# Varying a nanobody against a HicA family toxin

The target is a bacterial HicA family toxin from a type II toxin-antitoxin system: MRLPRDLRGADLQRALQRPGYRATRQRGSHVRATTMVNGKHHEVIPLHDPIKIGTMSSILKSVASHHEVSVQDLLDLLDL

The starting binder is a nanobody (VHH) of 112 residues: EVQLVESGGGLVQAGGSLRLSCVASGIIIENKLMAWYRQPPGNERDWVATILKGIESYADSVKGRFTVSRDNAKNTLYLQMNSLEPEDTATYYCWDRRNGIWGQGTLVTVSS

In silico complex, binder last:
């Protein structure tokens, strides 16, 4: 699995719209994005540039787990 | 060995509907990421829709009019196209991103 390098939080937020995540709250440099696809689920996305690799990996694993897909399939869906 | 074969294209009046089919062989499409793209005459291929398990994602230009689905027993991907407009005129392709496999395409012409 190869994660995108130098991805900005805003880019991840935009990509997560494909599995239905929409911003529902912003606190400073963090946005809460919520999906109703396959049930309600949210992630908090740091808008810092760039996102730390560990943080990005954690978000992607959580999203993939919620939708019951592999992280690689999720990356393909997000088109990053 | 892997093949994707589209069908169901044709000439249709604006406001009409068509259902496209993409029959897969050599690969099982259940739970795989599958997509529809279209290539308008003289233009590049544009993304239309993606299905991955329970996730359906659509380009803004087709939301509410097109629906992607699949029939796992027939190993077939579908695109239901409603309220067709002349700008929907294109050759439509199904795509398996993981394997890099495209179908041969099916032409949809929407007349006013």
């Amino acid at each position: 699995m190869r994660l995108p390098r130098d991805l900005r939080g805003a880019d991840l937020q935009r990509a997560l719209q494909r599995p239905g995540y929409r911003a529902t709250r912003q606190r400073g440099s963090h946005v809460r994005a919520t999906t109703m696809v396959n049930g309600k689920h949210h992630e908090v996305i740091p808008l810092h540039d760039p996102i730390k690799i560990g943080t990005m990996s954690s978000i992607l694993k959580s999203v993939a787990s919620h939708h019951e897909v592999s992280v690689q399939d999720l990356l393909d869906l997000l088109d990053l | 060995e892997v093949q994707l074969v589209e069908s169901g294209g044709g000439l249709v009046q604006a406001g009409g509907s068509l259902r496209l089919s993409c029959v897969a062989s050599g690969i099982i499409i259940e739970n795989k990421l599958m997509a529809w793209y279209r290539q308008p005459p003289g233009n590049e291929r544009d993304w239309v829709a993606t299905i991955l398990k329970g996730i359906e994602s659509y380009a803004d230009s087709v939301k509410g009019r097109f629906t992607v689905s699949r029939d796992n027993a027939k190993n077939t991907l579908y695109l239901q196209m409603n309220s067709l407009e002349p700008e929907d005129t294109a050759t439509y392709y199904c795509w398996d991103r993981r394997n890099g496999i495209w179908g041969q395409g099916t032409l949809v012409t929407v007349s006013s």

The site on the target includes R18, H67, Q72, D73, L74, D76 and L77 in helices, R22 in a strand, and P19, V37, N38, E68, V69 and D79 in loops. The binder faces it with its three CDR loops and part of its framework. Residues are numbered sequentially along each chain, without an antibody numbering scheme.

Every structure here is a model, and every binding outcome is a prediction from it rather than a measurement. Each variant makes substitutions in the best binder design so far and is compared with that design.

## Variant 1: N31G

Binder N31, in CDR1, has no lasting contact with the target. Is N31G predicted to help binding, hinder it, or neither?

Result: Neither, really, and N31 stays. Glycine makes no lasting contact either, so this side chain probably contributes little to the interface.

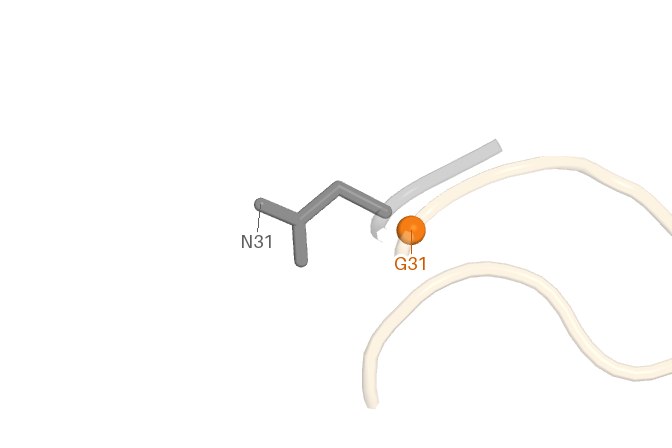
N31G in close-up, with the old side chain gray and the new one orange; target residues, blue in these views, are too distant to appear here. Here and below, any dashes link polar atoms that lie close in one sampled model; some don't hold up in repeat predictions, and the text doesn't count them.

## Variant 2: L52I and S57T

In CDR2, binder L52 rests against target V69, D73 and L77, and binder S57 against target R18. Does the L52I and S57T variant enhance predicted binding?

Result: No, it greatly reduces predicted binding and is set aside. The model finds no reliable placement for the binder. Both new side chains branch next to the backbone and might crowd the interface, but this variant cannot separate their effects.

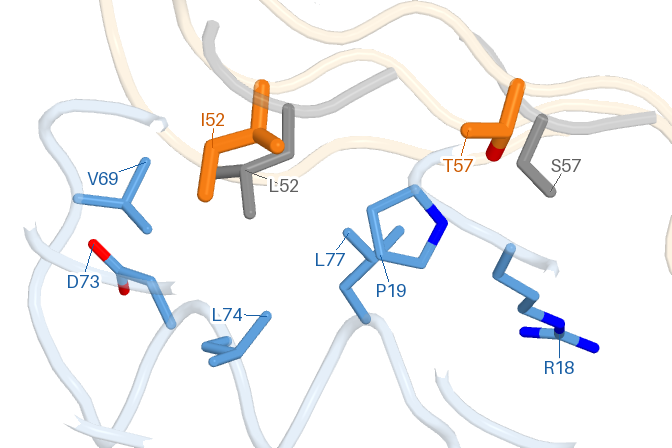
L52I and S57T with target R18, V69, D73 and L77.

## Variant 3: K53Y

Binder K53, in CDR2, lies against target E68 and V69, forms a salt bridge with E68 and hydrogen-bonds to its backbone. Should we worry that K53Y might harm modeled binding?

Result: Yes, binding is predicted to worsen sharply, so K53 stays. No dependable bound arrangement emerges. Tyrosine has no positive charge to pair with target E68, which is a likely cause.

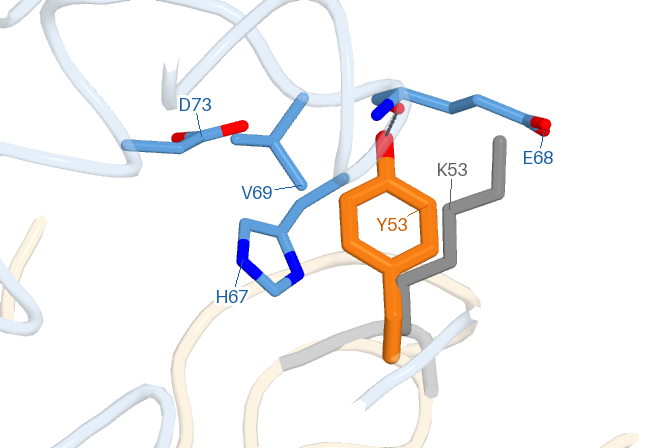
K53Y with target H67, E68, V69 and D73.

## Variant 4: K53F and E56D

Binder K53 pairs with target E68 and touches V69, while binder E56, also in CDR2, only grazes target R18. With K53F and E56D, is the binder predicted to hold more tightly or more loosely?

Result: Far more loosely, in the prediction, and neither substitution is kept. The binder's position is again uncertain. Phenylalanine, like tyrosine, removes the charge at 53, which could be enough, but the share of E56D is unknown.

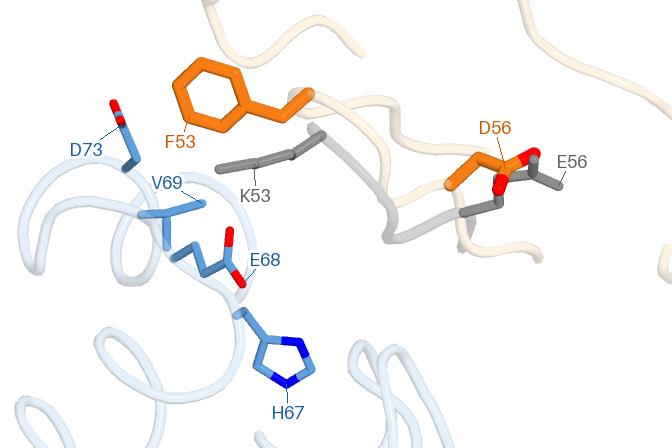
K53F and E56D with target H67, E68, V69 and D73.

## Variant 5: G54Q

Binder G54, in CDR2, just brushes target V37. Is G54Q expected to raise or lower affinity?

Result: It is expected to raise affinity, and this becomes the best design so far. Q54 reaches target N38 and lies against it. A long polar side chain plausibly extends the interface to a polar loop residue that glycine cannot reach.

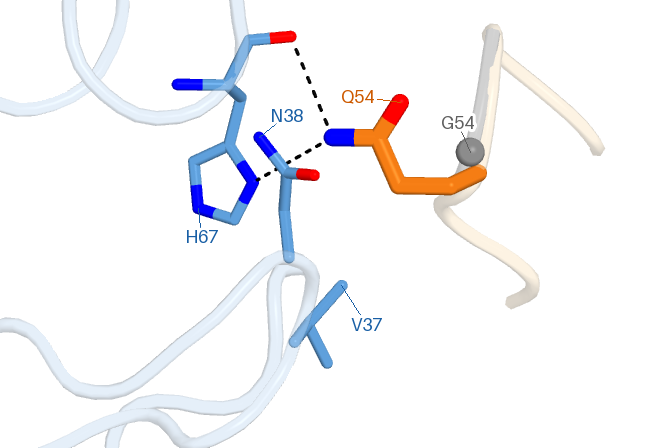
G54Q with target V37, N38 and H67.

## Variant 6: S57A

Binder S57 sits against target R18. Does S57A make this a weaker binder in the model?

Result: No, it is predicted to be a stronger one, and A57 joins Q54 in the best design so far. Alanine still touches target R18. Elsewhere, binder Q54 gains a hydrogen bond to target N38, while binder K53 loses its close packing with target E68 but keeps the salt bridge. Removing the hydroxyl may let CDR2 settle more comfortably.

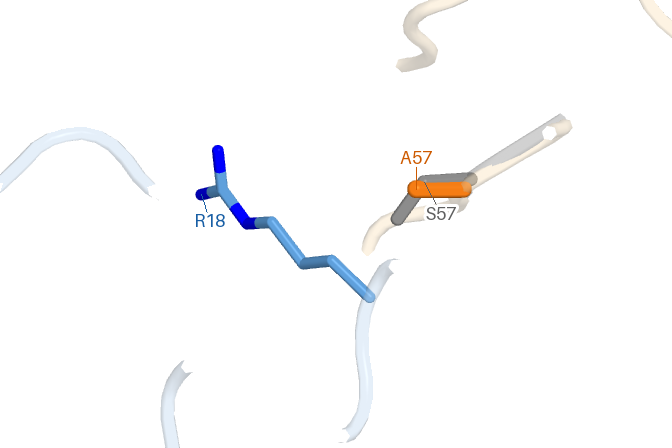
S57A with target R18.

## Variant 7: L33W and Q54H

Binder L33, in CDR1, contacts target D76 and L77, and binder Q54 hydrogen-bonds to target N38. Are L33W and Q54H together a predicted help, a hindrance, or neither?

Result: A large predicted hindrance, so both are dropped. H54 preserves the contacts with target N38, and W33 adds target D73 to its neighbors. In CDR3, however, binder R98 loses its salt bridges to target D73 and D76, and binder R97 trades target D79 for D73. The bulky ring may disturb these charge pairs, though H54 could also contribute.

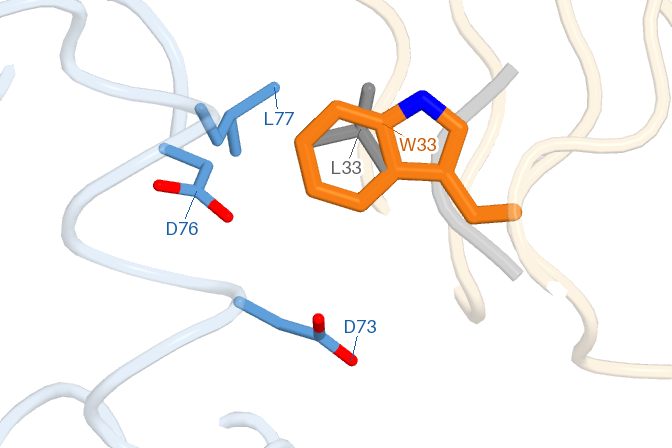
L33W with target D73, D76 and L77.

## Variant 8: L33Y

Binder L33 lies against target D76 and L77. Does L33Y enhance computed binding?

Result: No, it reduces computed binding, and L33 stays. Tyrosine touches the same residues, and binder K53 regains its packing with target E68. Yet salt bridges disappear between binder R97 and target D79, and between binder R98 and target D76. This supports the idea that an aromatic ring at 33 interferes with CDR3.

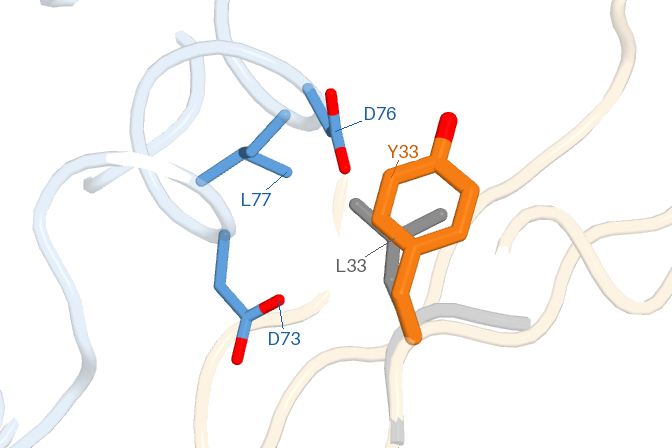
L33Y with target D73, D76 and L77.

## Variant 9: T50S and R97K

Binder T50, in CDR2, touches target L77. Binder R97 lies along target D76, hydrogen-bonds to its backbone and forms salt bridges with D76 and D79. Are T50S and R97K cause for concern about predicted binding?

Result: No, they are predicted to enhance it, and both enter the best design so far. S50 only skims target L77. K97 still rests on target D76 but keeps just the salt bridge to D79. These reduced contacts do not explain the gain, and neither substitution can be credited alone.

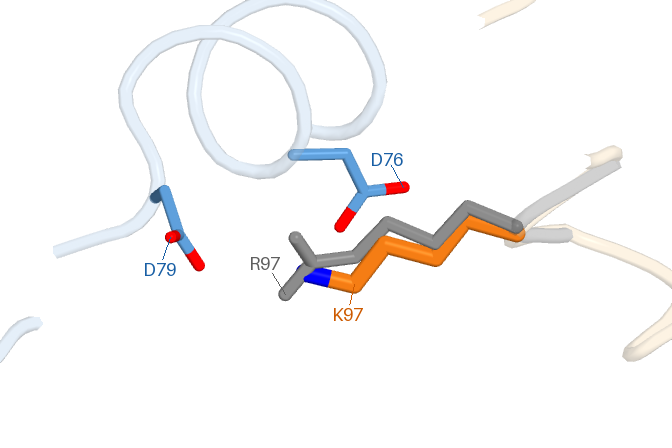
R97K with target D76 and D79.

## Variant 10: I55L

Binder I55, in CDR2, nestles among target P19, H67 and L77. Is the I55L variant predicted to bind more tightly or more loosely?

Result: Much more loosely, by prediction, so I55 stays. Leucine touches the same residues, and binder K63 even loses an unfavorable approach to the like-charged target R22. The contacts do not account for the loss; isoleucine's particular shape may simply fit this mostly nonpolar patch better.

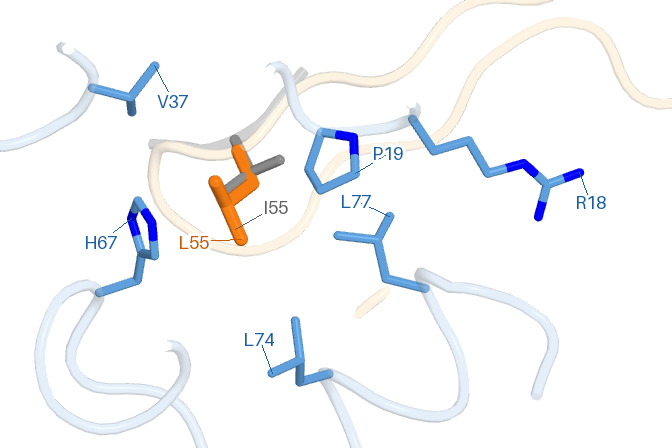
I55L with target P19, H67, L77 and their neighbors.

## Variant 11: R98I

Binder R98 forms salt bridges with target D73 and D76. Is R98I expected to strengthen or weaken affinity?

Result: It is expected to weaken affinity and is not kept. Isoleucine makes only glancing contact with target D73. A short, uncharged side chain probably leaves this acidic face of the helix without a suitable partner.

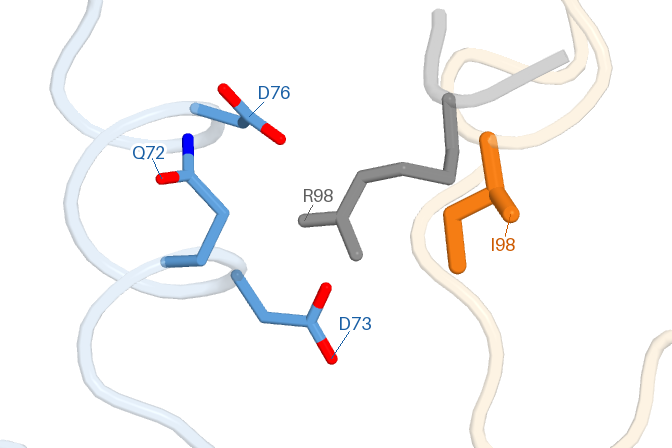
R98I with target Q72, D73 and D76.

## Variant 12: L52I

Binder L52 contacts target V69, D73 and L77. Does L52I on its own make a weaker binder in the model?

Result: No, predicted binding is about unchanged, and L52 stays. I52 keeps target V69 and D73 but loses L77, and binder K53 loses its hydrogen bond to the backbone of target E68. This tolerance suggests that S57T, or the combination, caused the loss in variant 2, although the surrounding design has since changed.

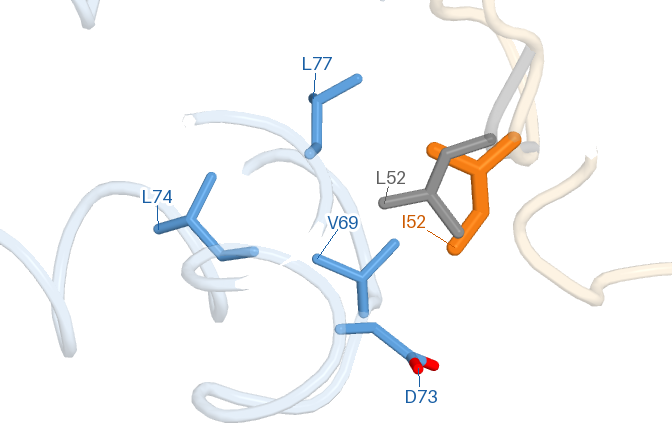
L52I with target V69, D73, L74 and L77.

## Variant 13: K53Y

Binder K53 still pairs with target E68 and touches V69, but the design now carries S50, Q54, A57 and K97. In this setting, is K53Y predicted to help, hinder, or do neither?

Result: It is a predicted hindrance, though a smaller one than before, and K53 stays. Tyrosine rests against target V69, but the salt bridge, hydrogen bond and packing with E68 are gone. Nonpolar contact apparently cannot replace that charge pairing.

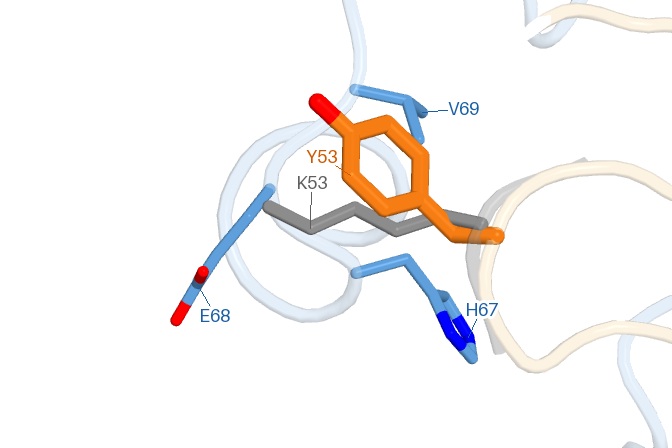
K53Y with target H67, E68 and V69.

## Variant 14: I55Y

Binder I55 occupies the patch formed by target P19, H67 and L77. Does I55Y enhance modeled binding?

Result: No, it greatly reduces modeled binding and is discarded. The model cannot place the binder with confidence. If even leucine fits poorly here, a larger ring with a polar tip is probably harder still to accommodate.

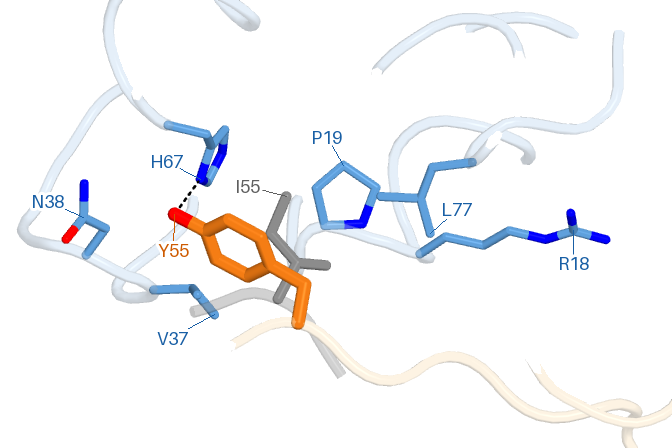
I55Y with target P19, H67, L77 and their neighbors.

## Variant 15: L52N and R98K

Binder L52 covers target V69, D73 and L77, while binder R98 pairs with target D73 and D76. Should we worry about predicted binding with L52N and R98K?

Result: Yes, binding is predicted to worsen greatly, and neither is kept. No trustworthy complex emerges. Asparagine would put a polar group against nonpolar target V69 and L77, while lysine keeps the charge but may span the aspartates less well than arginine. Either could be responsible.

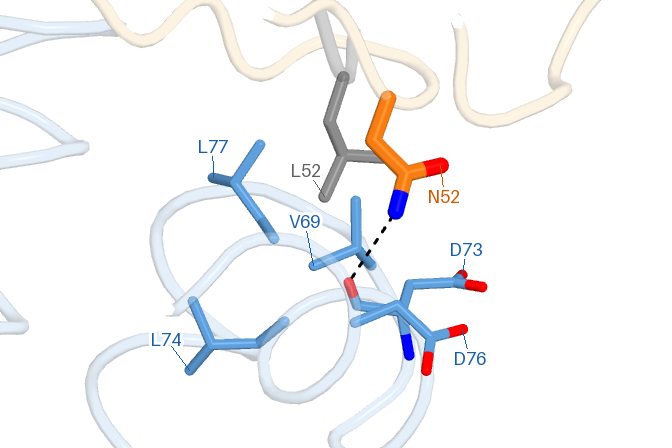
L52N with target V69, D73, L77 and their neighbors.

## Variant 16: S50Q

Binder S50 lightly touches target L77. Is the S50Q variant predicted to bind more tightly or more loosely?

Result: Far more loosely, in the model, so S50 stays. Glutamine presses against target R18 and L77, hydrogen-bonding to R18 and to the backbone of L77. These added contacts do not explain the loss. Perhaps the longer side chain crowds a space that suits serine or threonine.

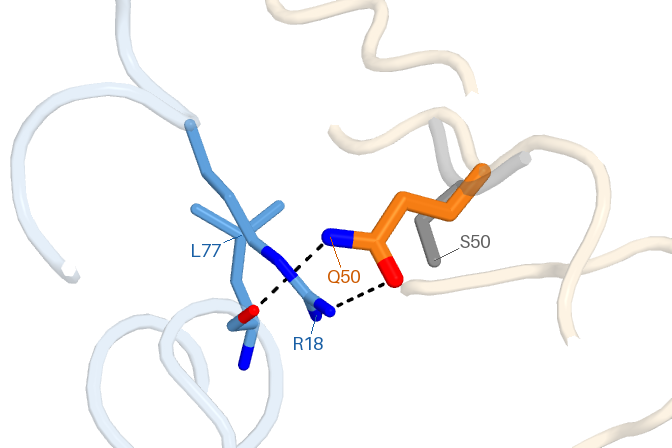
S50Q with target R18 and L77.

## Variant 17: I55L and N99R

Binder I55 contacts target P19, H67 and L77, whereas binder N99, in CDR3, has no persistent target contact. Are I55L and N99R together expected to raise or lower affinity?

Result: They are expected to lower it sharply, and both are set aside. L55 keeps those neighbors and adds target V37, while R99 finds no stable partner. Since I55L alone gives a large predicted loss, it is the likely cause here too.

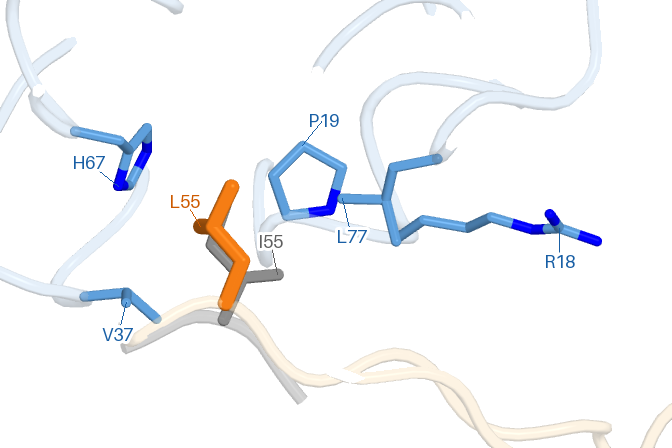
I55L with target P19, V37, H67, L77 and R18.

## Variant 18: L33V

Binder L33 rests on target D76 and L77. Does L33V weaken predicted binding?

Result: No, predicted binding is about the same, and L33 stays. Valine keeps these contacts, while binder Q54 shifts its hydrogen bond from target N38 to the backbone of H67. Unlike the aromatic rings, a compact side chain seems to leave room for the CDR3 salt bridges.

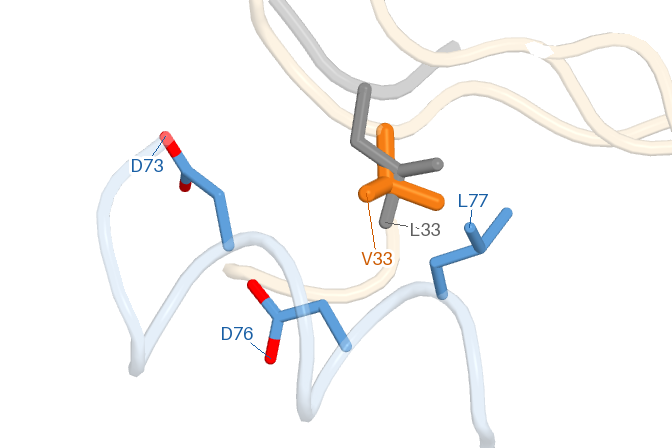
L33V with target D73, D76 and L77.

## The final design

The best design overall is variant 9, which carries T50S, G54Q, S57A and R97K. It is predicted to bind far better than the starting nanobody, and its interface is modeled with confidence.

Its sequence is: EVQLVESGGGLVQAGGSLRLSCVASGIIIENKLMAWYRQPPGNERDWVASILKQIEAYADSVKGRFTVSRDNAKNTLYLQMNSLEPEDTATYYCWDKRNGIWGQGTLVTVSS

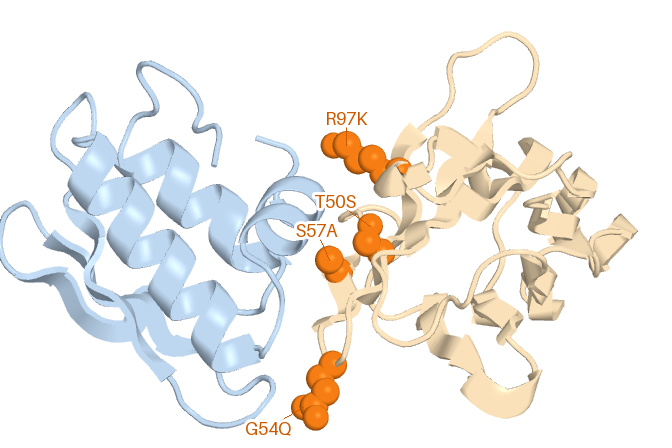
The whole final complex, with the target pale blue, the binder pale orange and the side chains that differ from the start as orange spheres.

## What this target wants from a binder

The predictions favor nonpolar side chains of the right shape around target L77. Binder position 55 is especially selective, preferring isoleucine to leucine or tyrosine against target P19, H67 and L77. Position 52 accepts leucine or isoleucine, and position 33 accepts leucine or valine.

Around this core, the models favor positive charges facing the target's acidic residues: binder K53 for E68, R98 for D73 and D76, and K97 for D79, although K97 is only tested together with S50. They also favor glutamine at binder position 54, reaching target N38, and small residues at 50 and 57. Binder A57 and the framework residue W47 both lie against target R18.

The predictions argue against aromatic rings at binder positions 33, 53 and 55, glutamine at 50, and loss of the charge at 53 or 98. Extra contacts alone are a poor guide, since several variants gain them and are still predicted to bind much more weakly.